# Nanobody substitutions against a Streptomyces DUF952 domain-containing protein

Target, a DUF952 domain-containing protein from Streptomyces: MIFHVVPLDDWLLAPDRPYSPRVLAEGGFIPCTAYESQALAIADTRFREAVGPVMTLMIDEHRLDARLRWEPSPQIYGRINRSAVAGMLEVERDHEGRALALAVWS

Starting nanobody (numbered sequentially, as is the target): QVQLQESGGGLVQAGGSLRLSCAASGRTFNIAFLGWFRQAPGKEREFVAAVLMPGGRPYNADSVKGRFTISRDNAKNTVSLQMNSLKPEDTAVYYCAAYYNDRELPRFIWYWGQGTQVTVSS

The predicted pose of the binder on its target:
Amino acid sequence: MIFHVVPLDDWLLAPDRPYSPRVLAEGGFIPCTAYESQALAIADTRFREAVGPVMTLMIDEHRLDARLRWEPSPQIYGRINRSAVAGMLEVERDHEGRALALAVWS
Amino acid sequence: QVQLQESGGGLVQAGGSLRLSCAASGRTFNIAFLGWFRQAPGKEREFVAAVLMPGGRPYNADSVKGRFTISRDNAKNTVSLQMNSLKPEDTAVYYCAAYYNDRELPRFIWYWGQGTQVTVSS
Repeated sequence: MIFHVVPLDDWLLAPDRPYSPRVLAEGGFIPCTAYESQALAIADTRFREAVGPVMTLMIDEHRLDARLRWEPSPQIYGRINRSAVAGMLEVERDHEGRALALAVWS
Repeated sequence: QVQLQESGGGLVQAGGSLRLSCAASGRTFNIAFLGWFRQAPGKEREFVAAVLMPGGRPYNADSVKGRFTISRDNAKNTVSLQMNSLKPEDTAVYYCAAYYNDRELPRFIWYWGQGTQVTVSS
């Protein structure tokens, strides 16, 4: 299980197609984390100014179509097929945008 | 294992209002997101509004904030979209959508209704 932080608005774009974030187009891979605590830290540092809900995708690496490499953190070399998402965690944020916890979306 | 049924589409003059409804049936307790997308001819399907479950929170796309209101009736497993101050650019097929957690094979998947046409004439 690996984790990727994404604004809900970005996840909702083109929902019929594999997810293709800007970081993939610009850097050639999608950075992920091995642990929830690392994902929470990314949400707290890089997503403080995000408008709307901020999510953490729980990605089953065995369902990924794209190549996965560990350097040393997990990096996805391609788009994320929607079927690889095993869970959704919402970043609970205070009024200043600080990431306090991850809450399971069922 | 979720079925979605839309109703309420039609033809309306610019500045008018319509109310869309979507009834969800089947294994509805696993729905995390219930709401609406729309697709105009030649465009990609875009998010409109949803109720986020958990919390039952309404969430609207920026393009419809202040004009559209989504509401939920838990007793009927329905969401309704009140569309006010309609513009010709709101013309599209409106699809009810559910983002569902399949408990037997844990994964999030989209269920879509068949769509209802909304046409806003100038």

All structures and effects on binding were computed rather than measured.

## 1. Pro54 to Met and Phe108 to Trp

In the binder, CDR2 residue Pro54 contacted target Trp105, while CDR3 residue Phe108 lay against target Gly87 and Met88 and formed a backbone hydrogen bond with Val85. The pair was predicted to be strongly deleterious. Met54 reached target Glu90, Glu92 and Ala103, and Trp108 exchanged Met88 for Ala86. Binder Tyr99 lost its hydrogen bond to target Trp11, and binder Arg107 approached the like-charged target Arg63. Either change may have contributed.

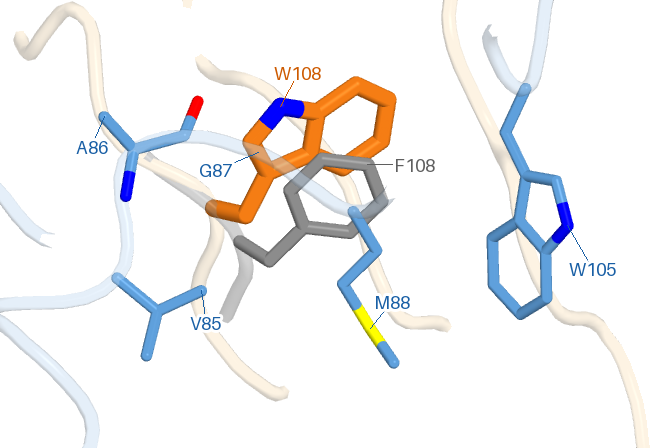
Phe108 to Trp beside target Val85, Gly87 and Met88, with the old side chain gray, the new one orange and target residues blue. These views use one predicted model apiece and draw its polar contacts as dashes; some don't hold up in repeat predictions, and the text doesn't count them.

## 2. Tyr99 to Lys and Pro106 to Tyr

Within CDR3, Tyr99 hydrogen-bonded to target Trp11 and touched Met88, and the Pro106 backbone bonded to target Arg63. Replacing both was predicted to be highly deleterious. No reliable binding mode emerged, and the two effects could not be separated.

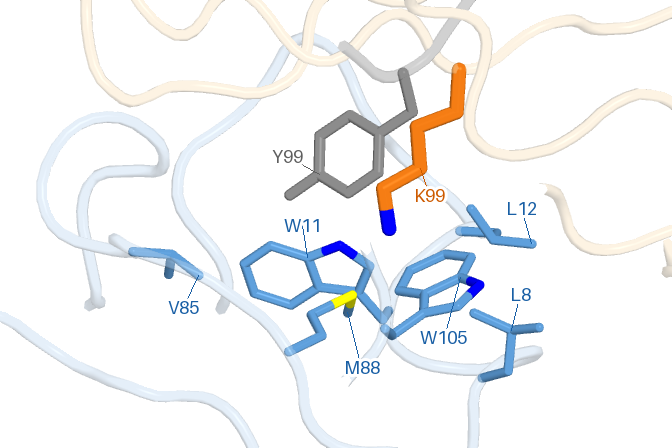
Tyr99 to Lys near target Trp11 and Met88.

## 3. Phe108 to Val

The ring against target Gly87 and Met88 was exchanged for a small, branched side chain. This was predicted to be deleterious. Val108 touched target Ala86 and Gly87 but lost Met88 and the Val85 backbone bond, and the binder's hydrogen bonds to target Trp11 and Arg63 also disappeared. Valine probably filled the site too poorly to hold CDR3 in place.

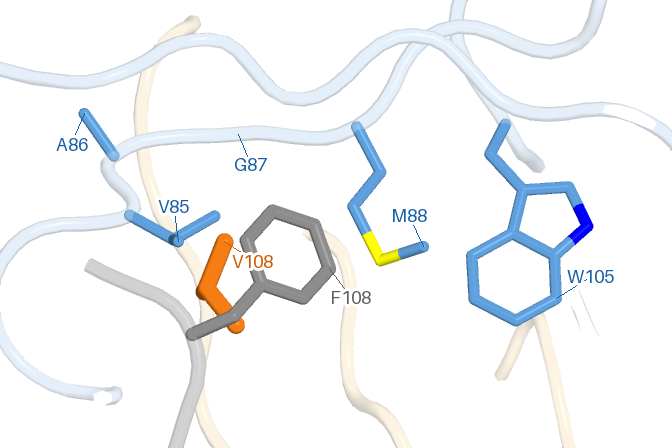
Phe108 to Val alongside target Val85 through Met88.

## 4. Leu52 to Tyr and Tyr99 to Phe

Leu52 in CDR2 contacted target Leu8 and Trp105, and binder Tyr99 bonded to target Trp11. A strongly deleterious effect was predicted, and the binder could not be placed with confidence. Added bulk at 52, loss of the hydroxyl at 99, or both could have been responsible.

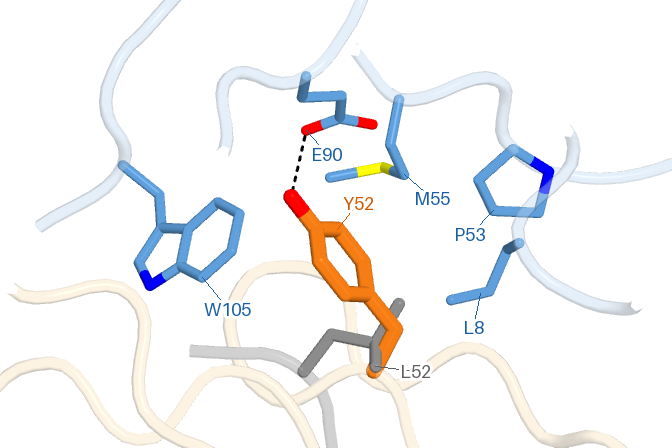
Leu52 to Tyr near target Leu8, Pro53 and Trp105.

## 5. Ala32 to Leu

Ala32 in CDR1 rested against target Trp105. Its enlargement was predicted to be deleterious. Leu32 kept that contact and added target Ser106, but binder Tyr99 lost its bond to target Trp11. The longer side chain may have shifted the neighboring loops.

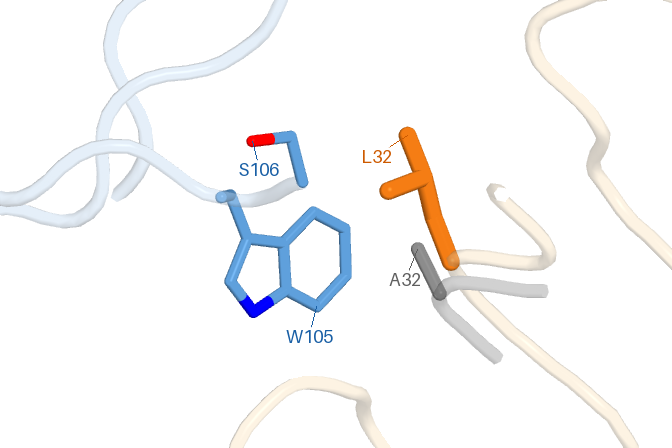
Ala32 to Leu beside target Trp105 and Ser106.

## 6. Ala32 to Phe and Tyr59 to Arg

Binder Ala32 touched target Trp105, while Tyr59 in CDR2 covered target Leu8, Asp9 and Pro53 and hydrogen-bonded to Asp9. Together, the substitutions were predicted to be markedly deleterious. Phe32 reached target Met88, which binder Tyr99 no longer touched. Arg59 formed a salt bridge with Asp9 but lost Leu8, so the new charge pair apparently did not offset the altered packing.

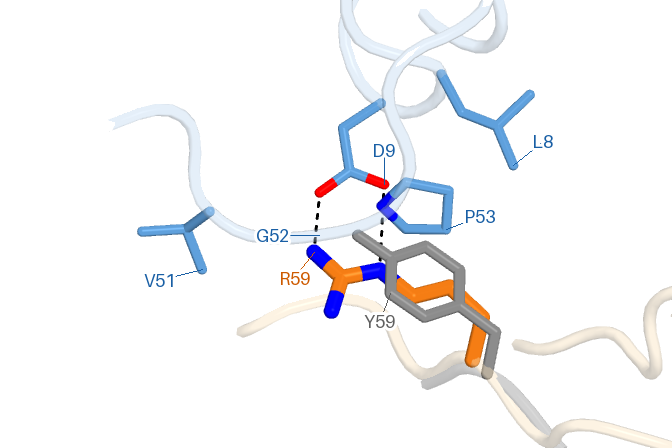
Tyr59 to Arg near target Leu8, Asp9 and Pro53.

## 7. Leu52 to Ile

Binder Leu52, which touched target Leu8 and Trp105, was replaced by its β-branched isomer. The substitution was predicted to be beneficial, and the variant became the parent. Ile52 retained only Trp105, but binder Phe33 and Tyr99 now also met that ring, and Tyr59 reached target Gly52. A better fit around Trp105 may have outweighed the loss of its contact with binder Ala32 and of the backbone bond to target Val85.

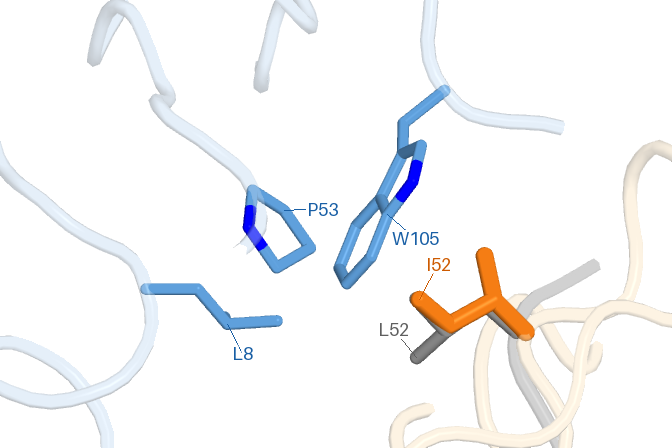
Leu52 to Ile among target Leu8, Pro53 and Trp105.

## 8. Tyr59 to Leu

In the parent, Tyr59 spanned target Leu8, Asp9, Gly52 and Pro53, with a hydrogen bond to Asp9. Leucine was predicted to be strongly deleterious. The binder adopted a different pose, with Leu59 against target Asp9, Leu12 and Leu13. Tyrosine's flat ring and hydroxyl had probably helped fix the original orientation.

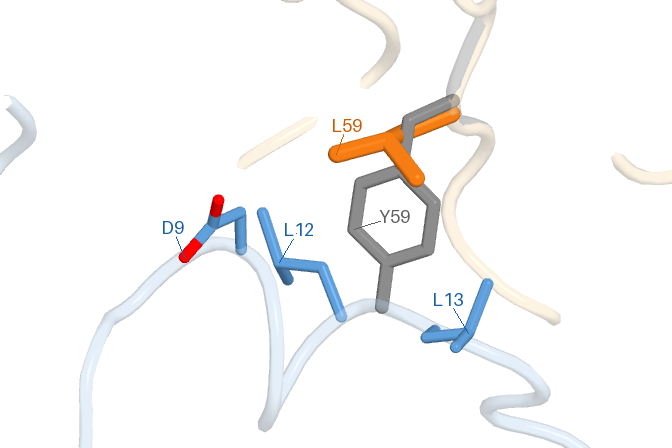
Tyr59 to Leu with target Asp9, Leu12 and Leu13, the two binders superimposed.

## 9. Ile52 to Trp

Binder Ile52 sat against target Trp105. For tryptophan here, the prediction was highly deleterious, and no dependable complex was obtained. The indole was probably too large for a site that accommodated leucine and isoleucine.

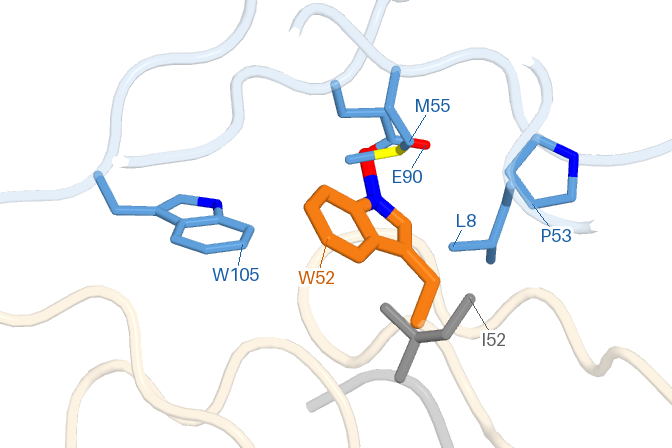
Ile52 to Trp near target Leu8, Pro53 and Trp105.

## 10. Tyr59 to Asp and Tyr99 to Trp

The two binder tyrosines hydrogen-bonded to target Asp9 and Trp11, respectively, and also packed against nearby residues. Their joint replacement was predicted to be strongly deleterious. Trp99 touched target Leu8, Leu12, Met88 and Trp105 but made no bond to Trp11. Asp59 lost the ring's packing and placed a negative charge near Asp9, a plausible source of repulsion that was not tested alone.

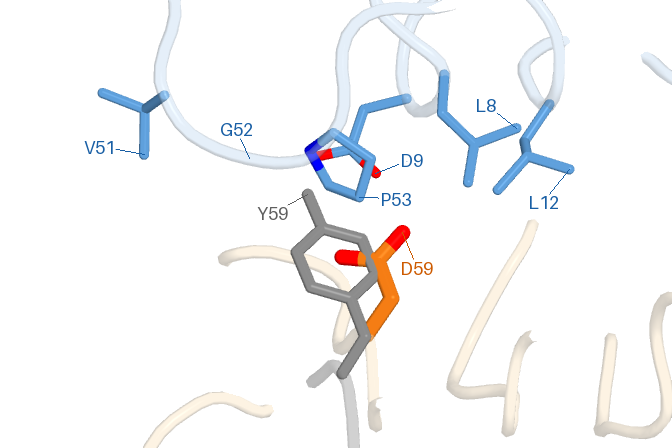
Tyr59 to Asp near target Leu8, Asp9 and Pro53.

## 11. Tyr59 to Met and Arg103 to Thr

Binder Tyr59 covered the patch around target Asp9, whereas Arg103 in CDR3 only grazed target Ser106. This combination was predicted to be severely deleterious and left the binding mode uncertain. Round 8 made the loss of Tyr59 the likelier cause, although an effect of Thr103 could not be excluded.

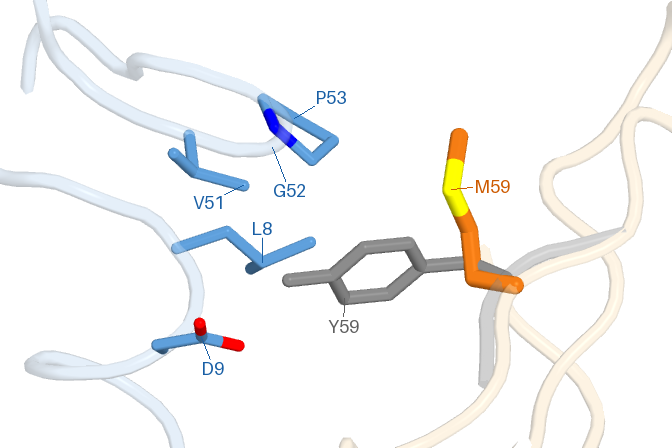
Tyr59 to Met, overlaid on the parent's pose, with target Leu8, Asp9 and Pro53.

## 12. Ala32 to Asn

In this parent, Ala32 made only slight contact with target Trp105 and Ser106. Asparagine was predicted to be strongly deleterious. Asn32 lay against Trp105, while binder Trp110 lost target Pro15. As with leucine, extra bulk may have displaced the binder, but the contacts did not explain the size of the effect.

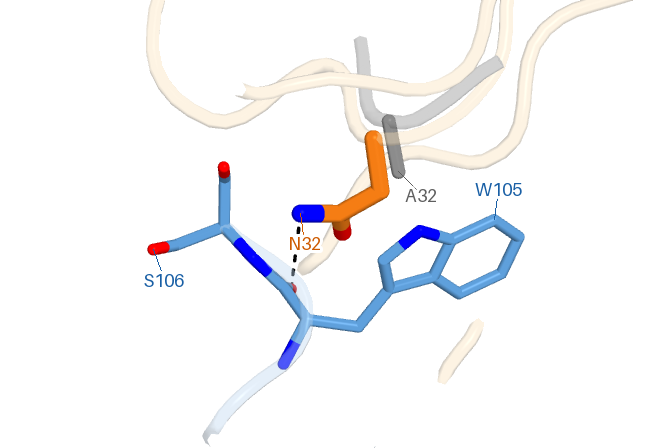
Ala32 to Asn beside target Trp105 and Ser106.

## 13. Phe108 to Tyr

A hydroxyl was added to the binder ring lying on target Gly87 and Met88. The predicted effect was highly deleterious. Tyr108 left both residues and merely brushed target Ser83, and the Pro106 backbone bond to target Arg63 was lost. The site seemed unable to accept the longer, more polar side chain.

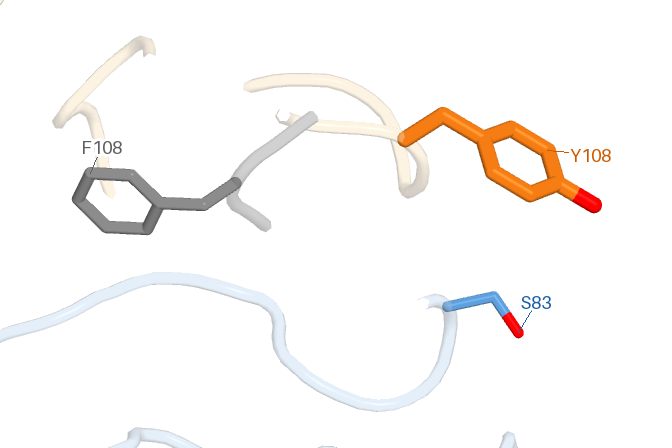
Phe108 to Tyr near target Ser83, the two binders superimposed.

## 14. Pro54 to Arg and Pro106 to Asn

Binder Pro54 touched target Trp105 and Ser106, and binder Pro106 bonded through its backbone to target Arg63. The pair was predicted to be beneficial, and both substitutions entered the parent. Arg54 formed salt bridges with target Glu90 and Glu92 and lay along Ala103 and Trp105, while Asn106 preserved the backbone bond. Charge complementarity was a plausible explanation, since uncharged Met54 had reached the same acidic patch in round 1 without benefit, but neither round isolated position 54.

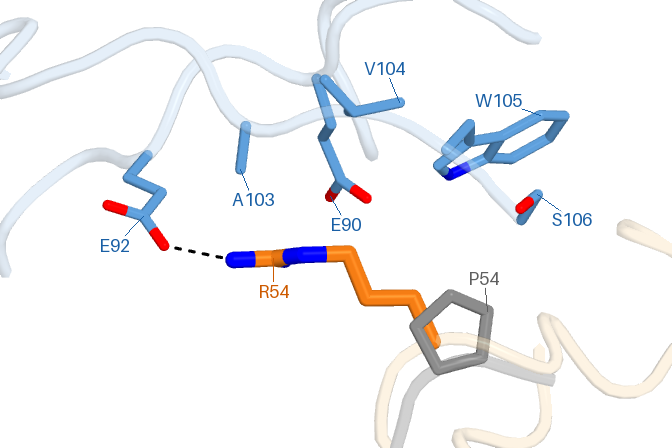
Pro54 to Arg near target Glu90, Glu92, Ala103 and Trp105.

## 15. Phe33 to Val and Phe108 to Trp

Phe33 in CDR1 contacted target Leu12 and Trp105, and binder Phe108 lay over target Ala86, Gly87 and Met88. The double substitution was predicted to be strongly deleterious, and no credible pose was found. Trp108 had also featured in the unfavorable pair of round 1, making it a suspect without clearing Val33.

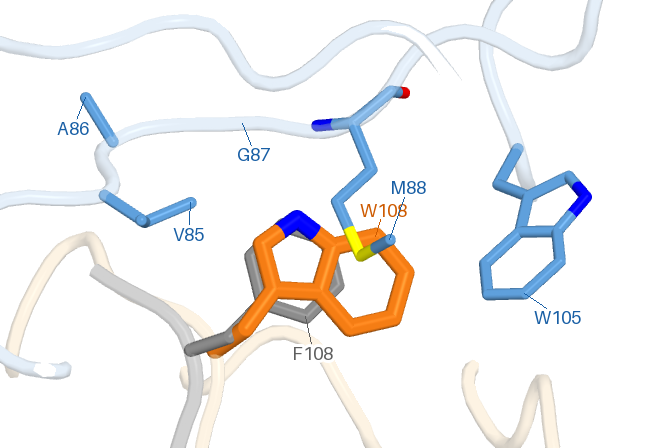
Phe108 to Trp alongside target Val85 through Met88.

## 16. Phe33 to Leu

The binder ring touching target Leu12 and Trp105 was replaced by an aliphatic side chain. This was predicted to be beneficial and was carried forward. Leu33 kept Trp105 but lost Leu12, as did binder Phe37, and Arg54 lost its salt bridge to target Glu90. These losses did not explain the gain, though a smaller hydrophobic residue may have relieved crowding.

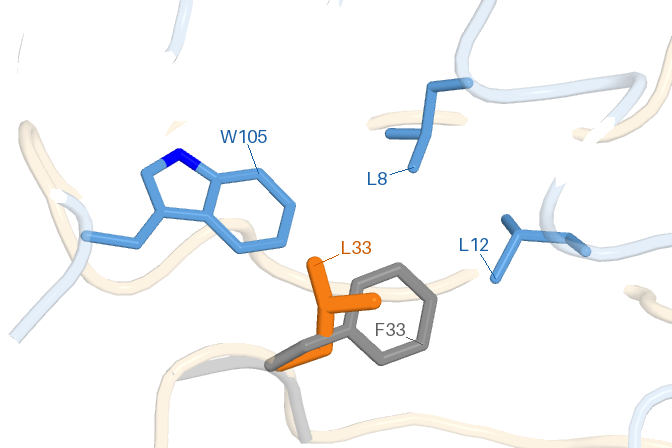
Phe33 to Leu near target Leu8, Leu12 and Trp105.

## 17. Leu33 to Glu

Binder Leu33 rested on target Trp105. Glutamate was predicted to be severely deleterious, with no well-defined complex. A carboxylate was probably costly to bury in this nonpolar environment.

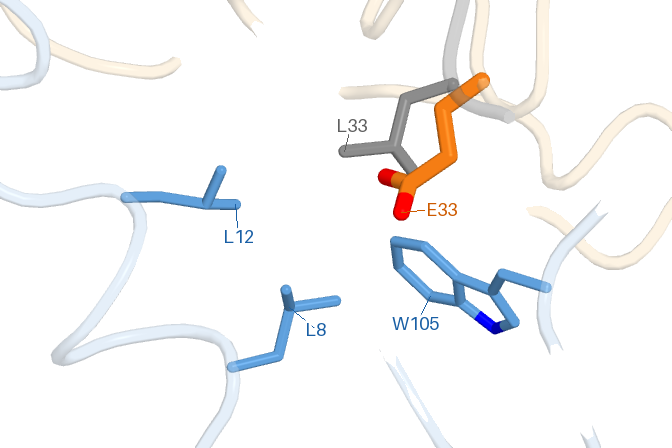
Leu33 to Glu, overlaid on the parent's pose, with target Leu8, Leu12 and Trp105.

## 18. Phe29 to Trp

Phe29 in CDR1 lightly touched target Ser106. The substitution was predicted to be essentially neutral, and the parent was retained. Trp29 made the same marginal contact, consistent with a position at the edge of the interface.

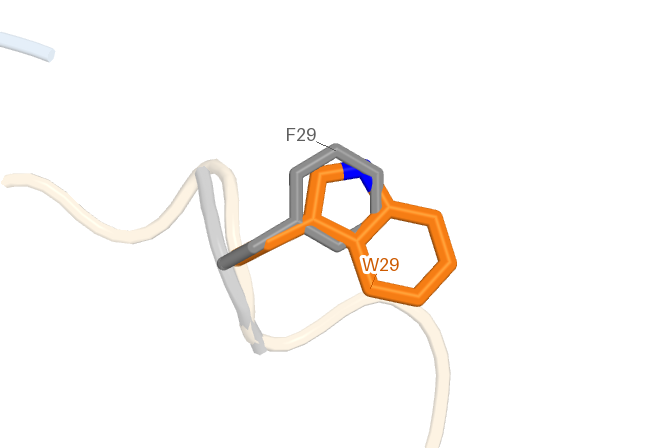
Phe29 to Trp, with no target residue close enough to be drawn.

## Final design and target preferences

The best design came from round 16 and combined Leu52 to Ile, Pro54 to Arg, Pro106 to Asn and Phe33 to Leu. It was predicted to be far better than the starting nanobody, with a confidently modelled interface.

Final sequence: QVQLQESGGGLVQAGGSLRLSCAASGRTFNIALLGWFRQAPGKEREFVAAVIMRGGRPYNADSVKGRFTISRDNAKNTVSLQMNSLKPEDTAVYYCAAYYNDRELNRFIWYWGQGTQVTVSS

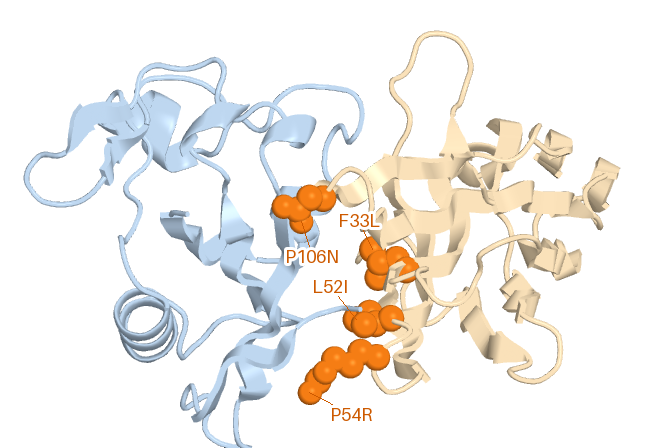
The final complex, with the target pale blue, the binder pale orange and side chains that differ from the start as orange spheres.

Around target Trp105, the predictions favored compact nonpolar binder residues: Ala32, Leu33 and Ile52. They also favored keeping Tyr59 against target Leu8, Asp9 and Pro53, and Phe108 over target Ala86 through Met88. Binder Tyr99 bonded to target Trp11, and every variant replacing it fared much worse, though always with a second substitution.

Binder Arg54, favored together with Asn106, paired with target Glu92, and binder Arg57 with Glu90. Untested contacts included binder Glu44 with target Arg17, and binder Phe37, Phe47, Trp110 and Trp112 over the Leu12 and Pro15 surface. The predictions argued against enlarging position 32, placing a bulky aromatic at 52 or an acid at 33, and replacing Tyr59 or Phe108, even when new contacts appeared.